The target is the HTH tetR-type domain-containing protein, and the binder is a nanobody; residues are numbered sequentially along each chain.

Target sequence: MSPRMGITQEKIMDTAAAFVDEEGFSALTIATLSKRLNIRPPSLYNHVSGLHEIQAALAAKGLSMLCEEGMQVTEGLEKEEAVLAFARQYVQFVRTHPGLYEAAFSHMNEKEVRLAAERLVQFVQSIMSRFGVKEEEMTHVVRGLRSLLHGFGDISNKKGFQRKEQLEESVSYAVRLYITGVLQKEDLSI

Starting nanobody: QVQLVESGGGLVQAGGSLRLSCAASGSDLNIYEMGWYRQAPGKQREVVATSLFSGTTNYADSVKGRFTISRDNDKNTVDLQMNNLKPEDTADYYCRASVFISILDLDNYWGQGTQVTVSS

Structure prediction before any mutation:
């Protein structure tokens, strides 16, 4: 492809990631990205086939970052502690990377995105399995946890928490109650 | 979207073998995590084997070394080769396909099941 000095795939992706976190995923176009890169749109096409490719790469990047950050904060932790660490990191990711988080919902039909999604879900399921969640309940438990964490992150990004209690304390409180309920369900013969 | 039909179940003597097949239509299997599950009478459904989108395979401890999950992309099928069958393997066997719909969220599609009976 064209050998261009000063513009690399990495710079394109880093700029796109910063752009969506600042302006929102839906604001990303070839025109807005080219302007941010200080290049003309034809020059961008020397590096990418189109917006779809960039959007899929951002989705995979968001999923990969969430997975890698989750793995880092949970390393060496067991059971409840691992779940809480992941939960706090998930909410922090939503708050610090709202554009990449939005992107991560998209392009699930693309191989790159599915591979990143698989790594993330395998990681989270391994935490929940070691915590004691059985296979038949796994989809429901993970869906519930994700929905809870999404709610904290999304409401926070919309300035919905105006009280003096720190958000992280509320996340930990809610997640502890959630996982306590999961354990009690597994302990009950119902 | 995807529709799954299991086949290959039946009656077999302990120590025997069976090959179950799951034929998919409506979608290519290459976008799915695939799995074989079983449910014995009066028991909860349990995972037997999975074939991840990446190609990684996982097995329940009770079947490791005896069962093998495999894909055939040309036939759009996922098979379960079951060797050295035991009476405790008697169950209804179900194929499942899972596809990502969102972050940490999958849709599951199930076949109707095929009965395996292992006599002593």
């Amino acid at each position: 492809m064209s050998p261009r000095m000063g513009i690399t795939q990495e710079k394109i992706m880093d700029t796109a990631a910063a752009f969506v976190d600042e302006e929102g995923f839906s604001a990303l176009t070839i025109a807005t990205l080219s302007k941010r890169l200080n290049i003309r749109p034809p020059s961008l096409y020397n590096h990418v086939s189109g917006l779809h490719e960039i959007q899929a790469a951002l989705a995979a990047k968001g999923l990969s970052m969430l997975c890698e950050e989750g793995m880092q904060v949970t390393e060496g932790l067991e059971k409840e502690e691992a779940v809480l660490a992941f939960a706090r990191q998930y909410v922090q990711f939503v708050r610090t990377h709202p554009g990449l988080y939005e992107a991560a919902f998209s392009h699930m039909n693309e191989k790159e995105v599915r591979l990143a999604a698989e790594r993330l879900v395998q990681f989270v399921q391994s935490i929940m399995s070691r915590f004691g969640v059985k296979e038949e309940e796994m989809t429901h438990v993970v869906r519930g946890l994700r929905s809870l964490l999404h709610g904290f992150g999304d409401i926070s990004n919309k300035k919905g928490f105006q009280r003096k209690e720190q958000l992280e304390e509320s996340v930990s409180y809610a997640v502890r109650l959630y996982i306590t309920g999961v354990l009690q369900k597994e302990d009950l013969s119902i | 979207q995807v529709q799954l039909v299991e086949s290959g179940g039946g009656l077999v003597q302990a120590g025997g073998s069976l090959r179950l097949s799951c034929a998919a239509s409506g979608s290519d299997l290459n976008i799915y995590e695939m799995g074989w599950y079983r449910q014995a009478p009066g028991k909860q459904r349990e995972v037997v084997a999975t074939s991840l989108f990446s190609g990684t395979t996982n097995y329940a401890d009770s079947v490791k070394g005896r069962f093998t999950i495999s894909r055939d992309n040309d036939k759009n099928t996922v098979d379960l080769q079951m060797n050295n069958l035991k009476p405790e393997d008697t169950a209804d066997y179900y194929c499942r396909a899972s596809v990502f719909i969102s972050i940490l969220d999958l849709d599951n599609y199930w076949g109707q099941g095929t009965q395996v009976t292992v006599s002593s």

Every structure and every binding effect described here is computed, not measured, and may prove mistaken.

What happens when the starting design, the first incumbent, takes two edits: leucine 52 to isoleucine in CDR2 and serine 102 to arginine in CDR3?

The pair is predicted to be strongly deleterious, so the starting design stays the incumbent. In it, the binder's Leu52 rests against the target's Glu118 and Gln122, while Ser102 only grazes Phe105, Met108 and Arg146. With both edits the model finds no placement it trusts. One plausible reason is charge: Arg102 would bring a positive side chain near the target's positive Arg146. The two edits are not separated, so neither can be blamed alone.

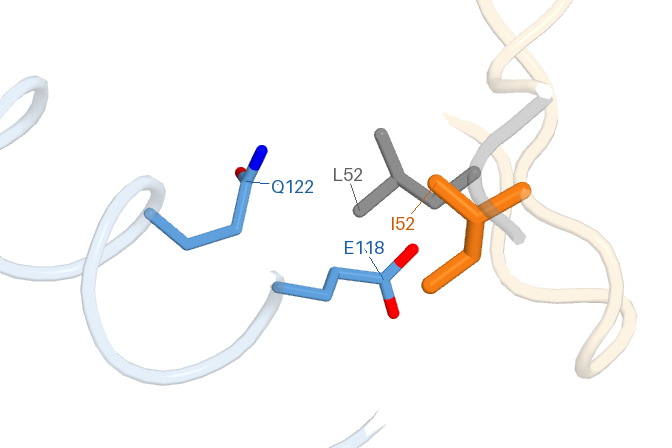
Close-up of leucine 52 to isoleucine laid onto the earlier design's pose, near target Glu118 and Gln122, with the old side chain gray, the new one orange and the target's residues blue. Dashes in these pictures mark polar contacts in a single prediction; the text goes by what most predictions agree on, which may be fewer bonds.

Can the same incumbent take serine 54 to glutamate in CDR2, together with isoleucine 103 to leucine and leucine 106 to glycine in CDR3?

Predicted affinity decreases greatly, and the incumbent is kept. Ser54 hydrogen-bonds to the target's Glu118 through both its backbone and its side chain. Ile103 sits among Leu63, Tyr101, Ala104 and Phe105, and the backbones of Ile103 and Leu106 bond to Arg146 and Arg143. None of this survives in a dependable pose. Glu54 would set a negative charge against Glu118, which probably hurts, though the other two edits may share the fault.

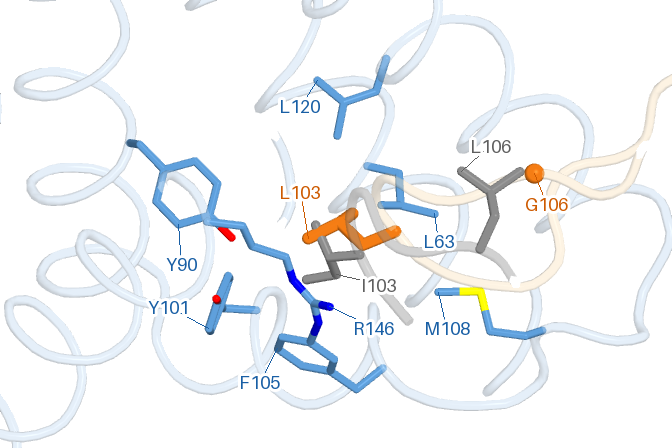
Close-up of isoleucine 103 to leucine and leucine 106 to glycine, with target residues including Leu63, Tyr101, Phe105, Leu120 and Arg146.

What if isoleucine 103 to leucine is tried in different company, with phenylalanine 53 to leucine in CDR2 and phenylalanine 100 to valine in CDR3?

This round is computed to be favorable, and the triple variant becomes the incumbent. Leu53 lets go of the target's Lys111 and Leu115 but stays on Arg114 and keeps its backbone bond to Glu118. Val100 retains only Ala117, where Phe100 also touched Glu118 and Val121. Leu103 keeps its predecessor's neighbors and adds Tyr90. The gain cannot be assigned to any one edit, and since contacts are both lost and won, they do not clearly account for it.

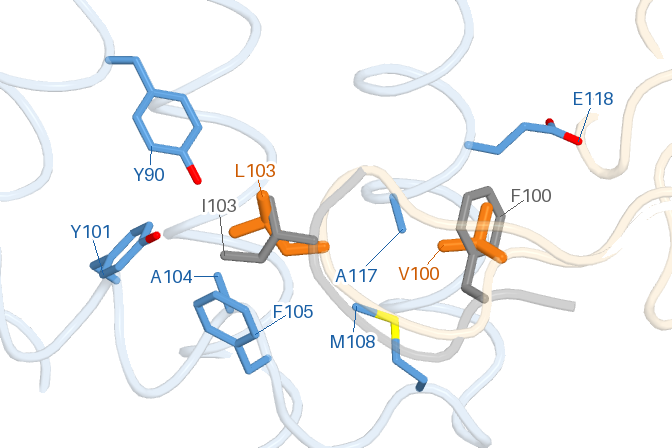
Close-up of isoleucine 103 to leucine and phenylalanine 100 to valine, with target residues including Tyr90, Tyr101, Phe105, Ala117 and Glu118.

Would polar character suit the CDR3 tip of the new incumbent, with serine 102 to tyrosine and leucine 103 to asparagine?

It is predicted to be very harmful, and the incumbent stands. Leu103 lies among the target's Leu63, Tyr90, Tyr101, Ala104 and Phe105, a largely greasy and aromatic setting, while Ser102 makes only light contact. The edited loop has no reliable predicted position. Asparagine is polar and probably a poor replacement for leucine here, but the bulkier Tyr102 arrives in the same round and could contribute.

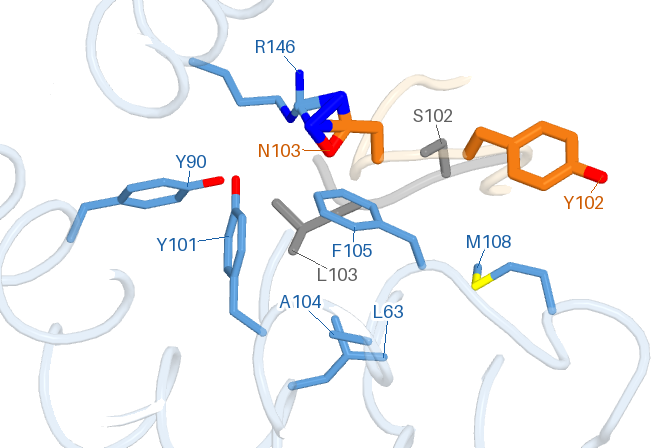
Close-up of leucine 103 to asparagine and serine 102 to tyrosine, with target residues including Leu63, Tyr90, Tyr101, Phe105 and Arg146.

How does the incumbent respond to leucine 52 to isoleucine in CDR2, this time paired with leucine 106 to asparagine in CDR3?

The pair is computed to be strongly unfavorable, and is not carried forward. Unlike the earlier losses, this one leaves a readable interface. Ile52 still touches the target's Glu118 but gives up Gln122, and residue 106 brushes the same four target residues, Val121, Gln125, Thr139 and Arg143, before and after. Ile31 also loses Arg114, while Val100 and Trp110 pick up contacts. These modest shifts do not explain so large a drop.

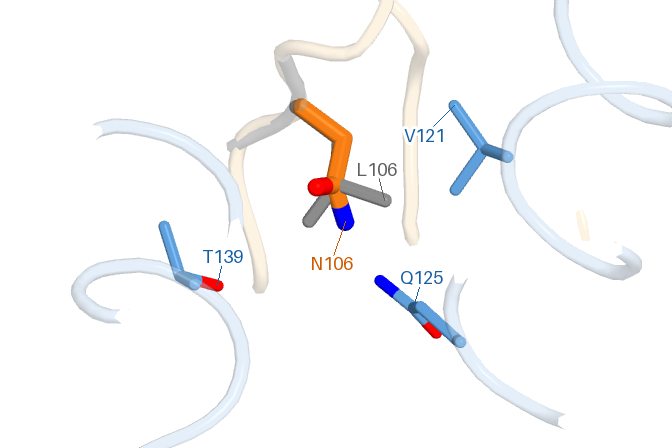
Close-up of leucine 106 to asparagine, with target residues Val121, Gln125 and Thr139.

What follows from reversing a charge in CDR1, glutamate 33 to arginine, while leucine 103 in CDR3 goes back to isoleucine?

Together the edits are predicted to be beneficial, and the incumbent now carries both. Glu33 sits close to the target's Glu118, a clash of like charges, though it does bond to Gln122. Arg33 forms a salt bridge with Glu118 and a hydrogen bond to Gln125. Ile103 loses Leu63 but keeps Tyr90, Tyr101, Ala104 and Phe105, along with its backbone bond to Arg146. Trading repulsion for attraction at position 33 is a likely source of the gain, though the round does not isolate it.

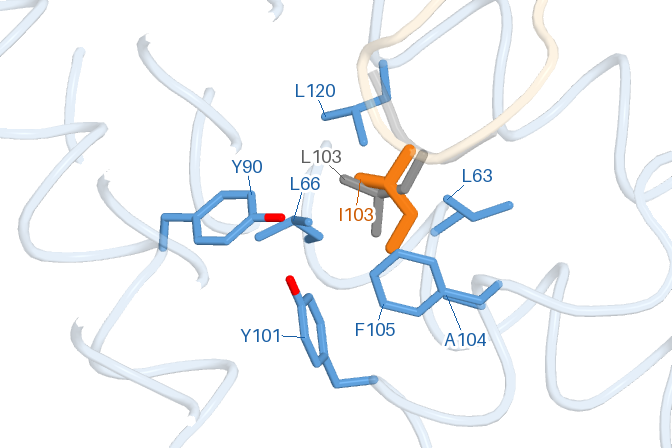
Close-up of leucine 103 to isoleucine, with target residues including Leu63, Tyr90, Tyr101, Ala104 and Phe105.

Does this incumbent accept three edits at once: leucine 53 back to phenylalanine and threonine 57 to isoleucine in CDR2, and valine 100 to isoleucine in CDR3?

Predicted affinity increases, and all three are carried forward. Phe53 spans the target's Lys111, Arg114 and Leu115 and has a backbone bond to Glu118; nearby, Ser54 bonds to Glu118 again. Ile100 keeps the valine's partners, Ala117, Glu118 and Val121. Residue 57 has no steady contact with the target either way, so any help from it would have to be indirect. The larger greasy side chains at 53 and 100 may fill their sites better, but no single edit earns the credit.

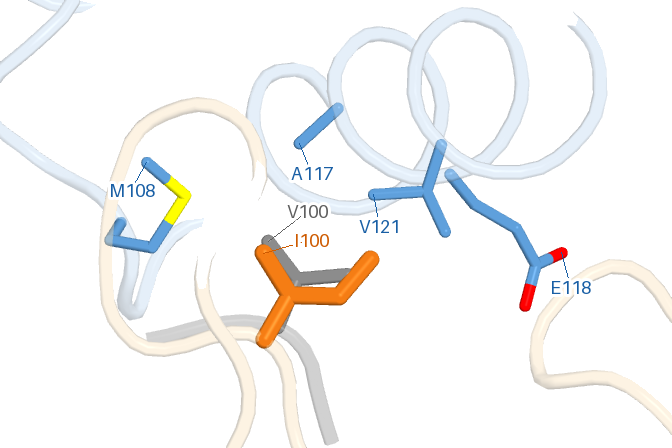
Close-up of valine 100 to isoleucine, with target residues Met108, Ala117, Glu118 and Val121.

What if the new Ile100 becomes methionine and its CDR3 neighbor, isoleucine 101, becomes aspartate?

The combination is predicted to be strongly deleterious, leaving the incumbent in place. Ile100 lies against the target's Ala117, Glu118 and Val121; Ile101 has only a faint touch on Met108. After the edits no pose can be relied on. Asp101 replaces a greasy side chain with a charged one, a possible cause, yet with so little contact there beforehand the size of the loss is not really explained.

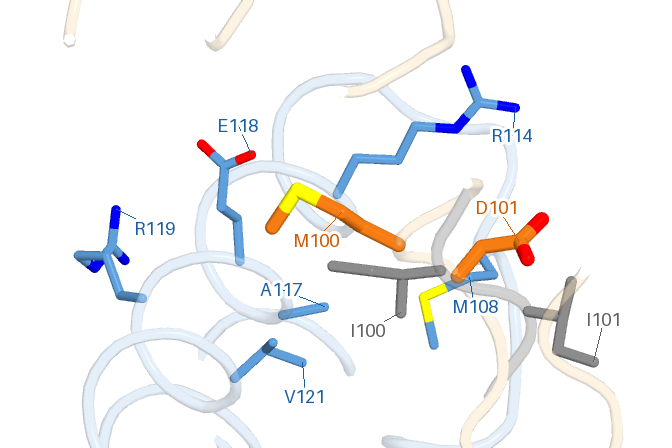
Close-up of isoleucine 100 to methionine and isoleucine 101 to aspartate laid onto the earlier design's pose, with target residues including Met108, Ala117, Glu118 and Val121.

Can lysine do arginine's job at position 33 in CDR1, when leucine 52 in CDR2 also becomes glutamate and isoleucine 100 in CDR3 becomes leucine?

The round is computed to be very unfavorable, and the incumbent remains. Lys33 has no steady target contact, so Arg33's salt bridge with Glu118 and bond to Gln122 disappear. Glu52 bonds to Gln122 but sits near Glu118, and Phe53 and Ser54 lose their bonds to that residue. Leu100 keeps its predecessor's partners and adds Met108. The crowding of negative charge around Glu118 is a reasonable suspect, though the three edits are not disentangled.

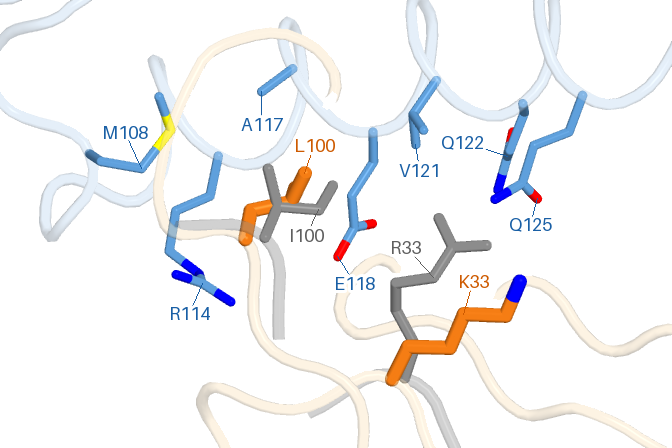
Close-up of isoleucine 100 to leucine and arginine 33 to lysine, with target residues including Met108, Ala117, Glu118, Val121 and Gln122.

How do phenylalanine 53 to arginine in CDR2 and aspartate 105 to serine in CDR3 fare together?

They are predicted to be very harmful, and neither is kept. Phe53 covers the target's Lys111, Arg114 and Leu115, while Asp105 forms salt bridges with Arg143 and Arg146. The variant has no credible docked position. Arg53 would face two positive residues, and Ser105 has no charge to offer the arginines. Either change could plausibly do damage; the round does not say which matters more.

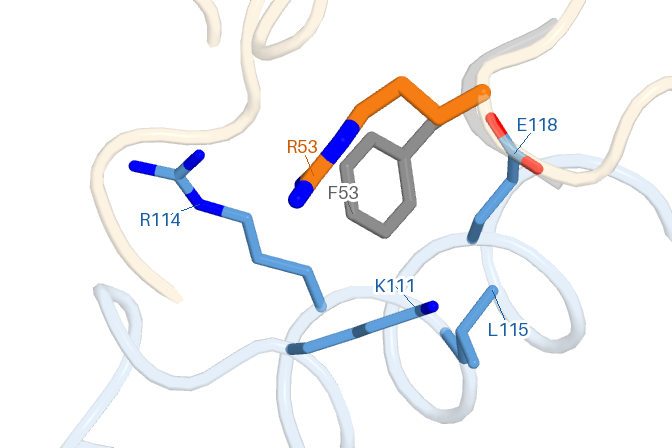
Close-up of phenylalanine 53 to arginine laid onto the earlier design's pose, with target residues Lys111, Arg114, Leu115 and Glu118.

What becomes of the incumbent when two greasy CDR3 residues change, isoleucine 100 to tyrosine and leucine 104 to alanine?

Predicted affinity decreases sharply, so the incumbent is unchanged. Leu104 reaches the target's Phe86, Leu120, Val121, Val124, Val142 and Arg146, the widest set of contacts of any binder residue. Its replacement leaves the model without a firm answer about the pose. Alanine is probably too small to fill that space, although Tyr100, larger and more polar than isoleucine, may also contribute.

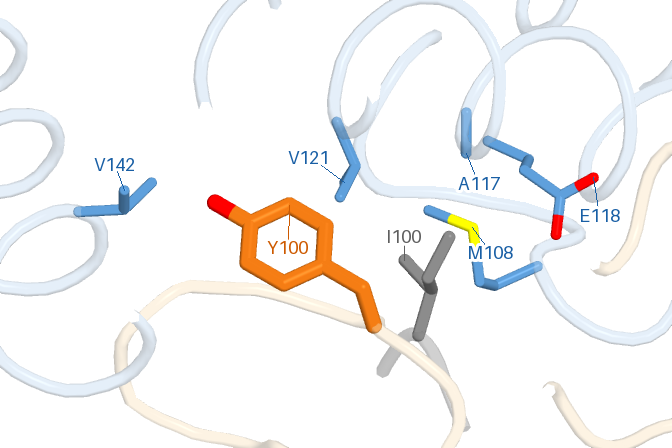
Close-up of isoleucine 100 to tyrosine laid onto the earlier design's pose, with target residues including Met108, Ala117, Glu118 and Val121.

And if the edits fall at isoleucine 101, to tyrosine, and isoleucine 103, to serine, both in CDR3?

The pair is computed to be strongly unfavorable and is dropped. Ile103 nestles against the target's Tyr101, Ala104 and Phe105, with a backbone bond to Arg146, whereas Ile101 hardly meets Met108. No convincing arrangement emerges for the variant. Serine is small and polar, so it probably gives up much of the greasy contact at 103, but Tyr101 in the binder is an untested partner in the loss.

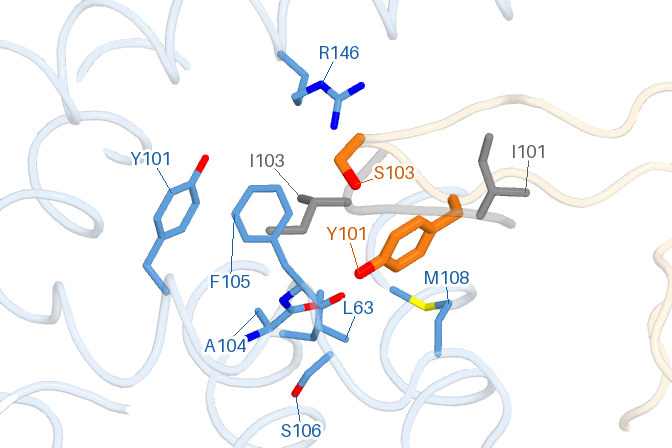
Close-up of isoleucine 103 to serine and isoleucine 101 to tyrosine laid onto the earlier design's pose, with target residues including Tyr101, Ala104, Phe105, Met108 and Arg146.

What do three polar edits in CDR3 do: serine 102 to arginine, aspartate 105 to glutamine and aspartate 107 to asparagine?

As a set they are predicted to be highly deleterious, and the incumbent holds. Ser102 now hydrogen-bonds to the target's Arg146, Asp105 pairs with Arg143 and Arg146, and Asp107 comes only marginally near Arg143. The edited loop cannot be placed with confidence. The set removes two negative charges and adds a positive one beside target arginines, which likely weakens the attraction, with the shares of each edit unknown.

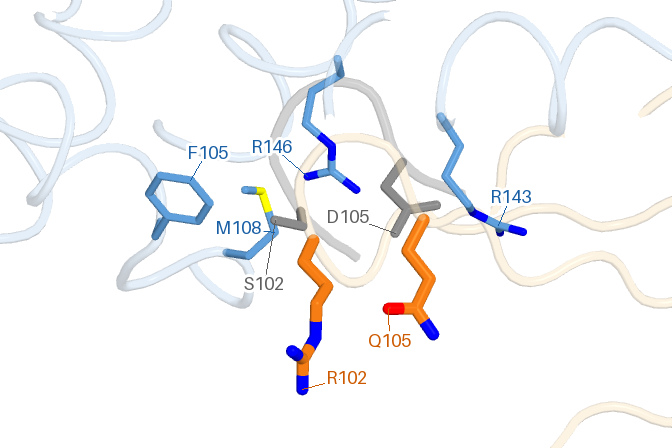
Close-up of aspartate 105 to glutamine and serine 102 to arginine laid onto the earlier design's pose, with target residues Phe105, Met108, Arg143 and Arg146.

Would extra negative charge serve better, with serine 102 to aspartate and leucine 104 to aspartate, alongside leucine 106 to isoleucine, all in CDR3?

This round, too, is predicted to be very harmful, and the incumbent survives it. Leu104 is surrounded mostly by greasy target residues, and Leu106 touches Val121 while its backbone bonds to Arg143. The prediction gives no settled pose. A charged Asp104 is probably ill suited to such surroundings, even with Arg146 nearby; what Asp102 and Ile106 do on their own remains open.

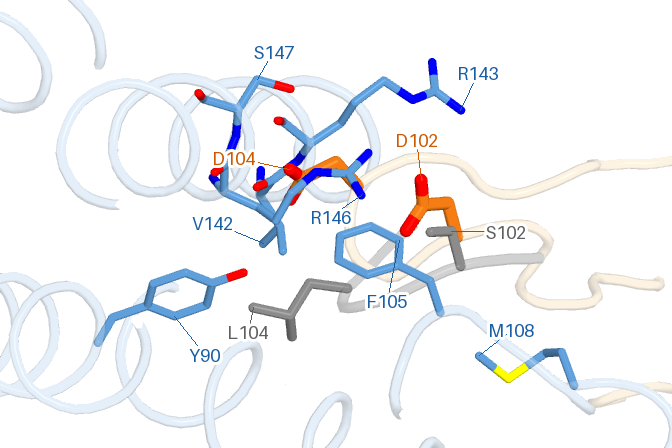
Close-up of leucine 104 to aspartate and serine 102 to aspartate laid onto the earlier design's pose, with target residues including Tyr90, Phe105, Val142, Arg143 and Arg146.

How does the incumbent cope with arginine 33 to threonine in CDR1, plus isoleucine 103 to lysine and leucine 104 to tyrosine in CDR3?

Predicted affinity falls steeply, and none of the three is retained. Arg33 holds the target's Glu118 by a salt bridge, Ile103 sits against Tyr101, Ala104 and Phe105, and Leu104 fills its broad greasy site. All of these contacts lack a dependable counterpart in the variant. Thr33 cannot supply the positive charge, a likely handicap, but the two CDR3 edits alter important contacts as well.

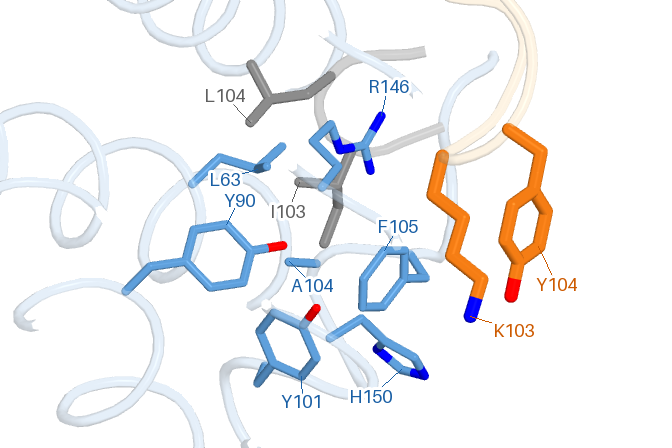
Close-up of isoleucine 103 to lysine and leucine 104 to tyrosine, with target residues including Leu63, Tyr90, Tyr101, Phe105 and Arg146.

What if isoleucine 100 to tyrosine returns, now with isoleucine 103 to aspartate, again in CDR3?

The outcome is computed to be strongly unfavorable, and the incumbent is not replaced. Ile100 gives up a secure place by Ala117, Glu118 and Val121, and Ile103 its place by Tyr101, Ala104 and Phe105, with no trustworthy pose in exchange. Asp103 puts a charge where a greasy side chain sat, probably a poor trade, though Tyr100 may add to the harm.

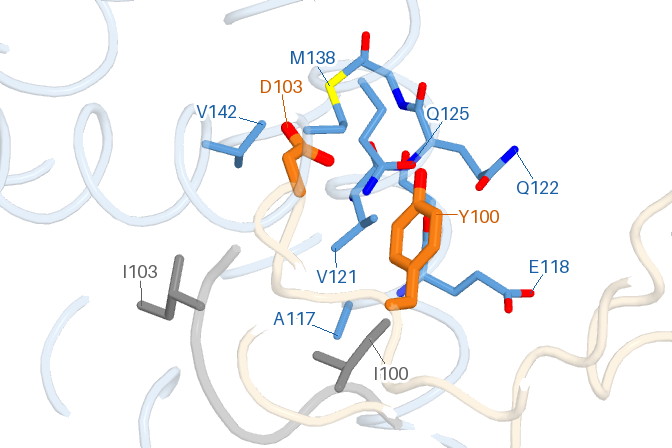
Close-up of isoleucine 103 to aspartate and isoleucine 100 to tyrosine laid onto the earlier design's pose, with target residues including Ala117, Glu118, Val121 and Gln122.

Which design is best overall, then?

It is the incumbent formed when Phe53, Ile57 and Ile100 came in together. It differs from the starting design by glutamate 33 to arginine, threonine 57 to isoleucine and phenylalanine 100 to isoleucine; positions 53 and 103 end as they began. Its predicted affinity is far better than the starting design's.

Best design: QVQLVESGGGLVQAGGSLRLSCAASGSDLNIYRMGWYRQAPGKQREVVATSLFSGTINYADSVKGRFTISRDNDKNTVDLQMNNLKPEDTADYYCRASVIISILDLDNYWGQGTQVTVSS

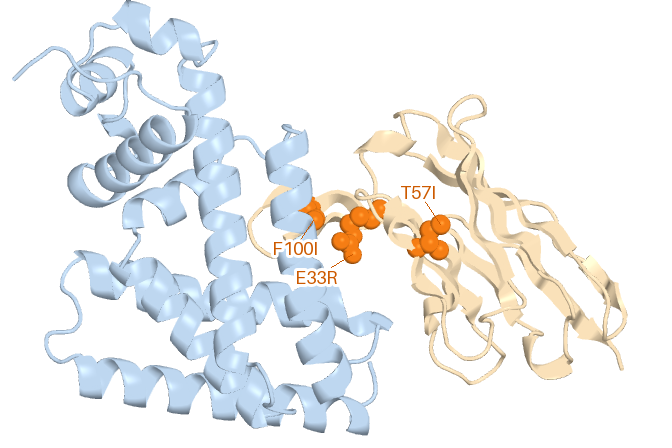
The whole final complex, with the target pale blue, the binder pale orange and the side chains that differ from the start shown as orange spheres.

So what does this target want from a binder?

The predictions favor a greasy CDR3 core flanked by well-matched charges. Position 104 carries the broadest contact and seems to want leucine: alanine, aspartate and tyrosine all appear in losing rounds. Position 103 favors isoleucine or leucine, each present in improved designs, while asparagine, serine, lysine and aspartate all accompany losses. At 100, valine and then isoleucine come with gains; methionine, leucine and tyrosine come with losses, always beside other edits.

Around the target's Glu118, the predictions favor arginine at 33, a small serine at 54 and no added negative charge. Phenylalanine at 53 suits the neighboring patch, and leucine is tolerated, but arginine is best avoided beside Lys111 and Arg114. Aspartate at 105 answers Arg143 and Arg146, and its uncharged replacements appear only in losing rounds. Keeping Leu52, Ser102 and Leu106 is the cautious choice, since every round that changes them loses, yet none tests them alone. The benefit of Ile57 is likewise unproven, as it touches nothing steadily and arrives with two other edits.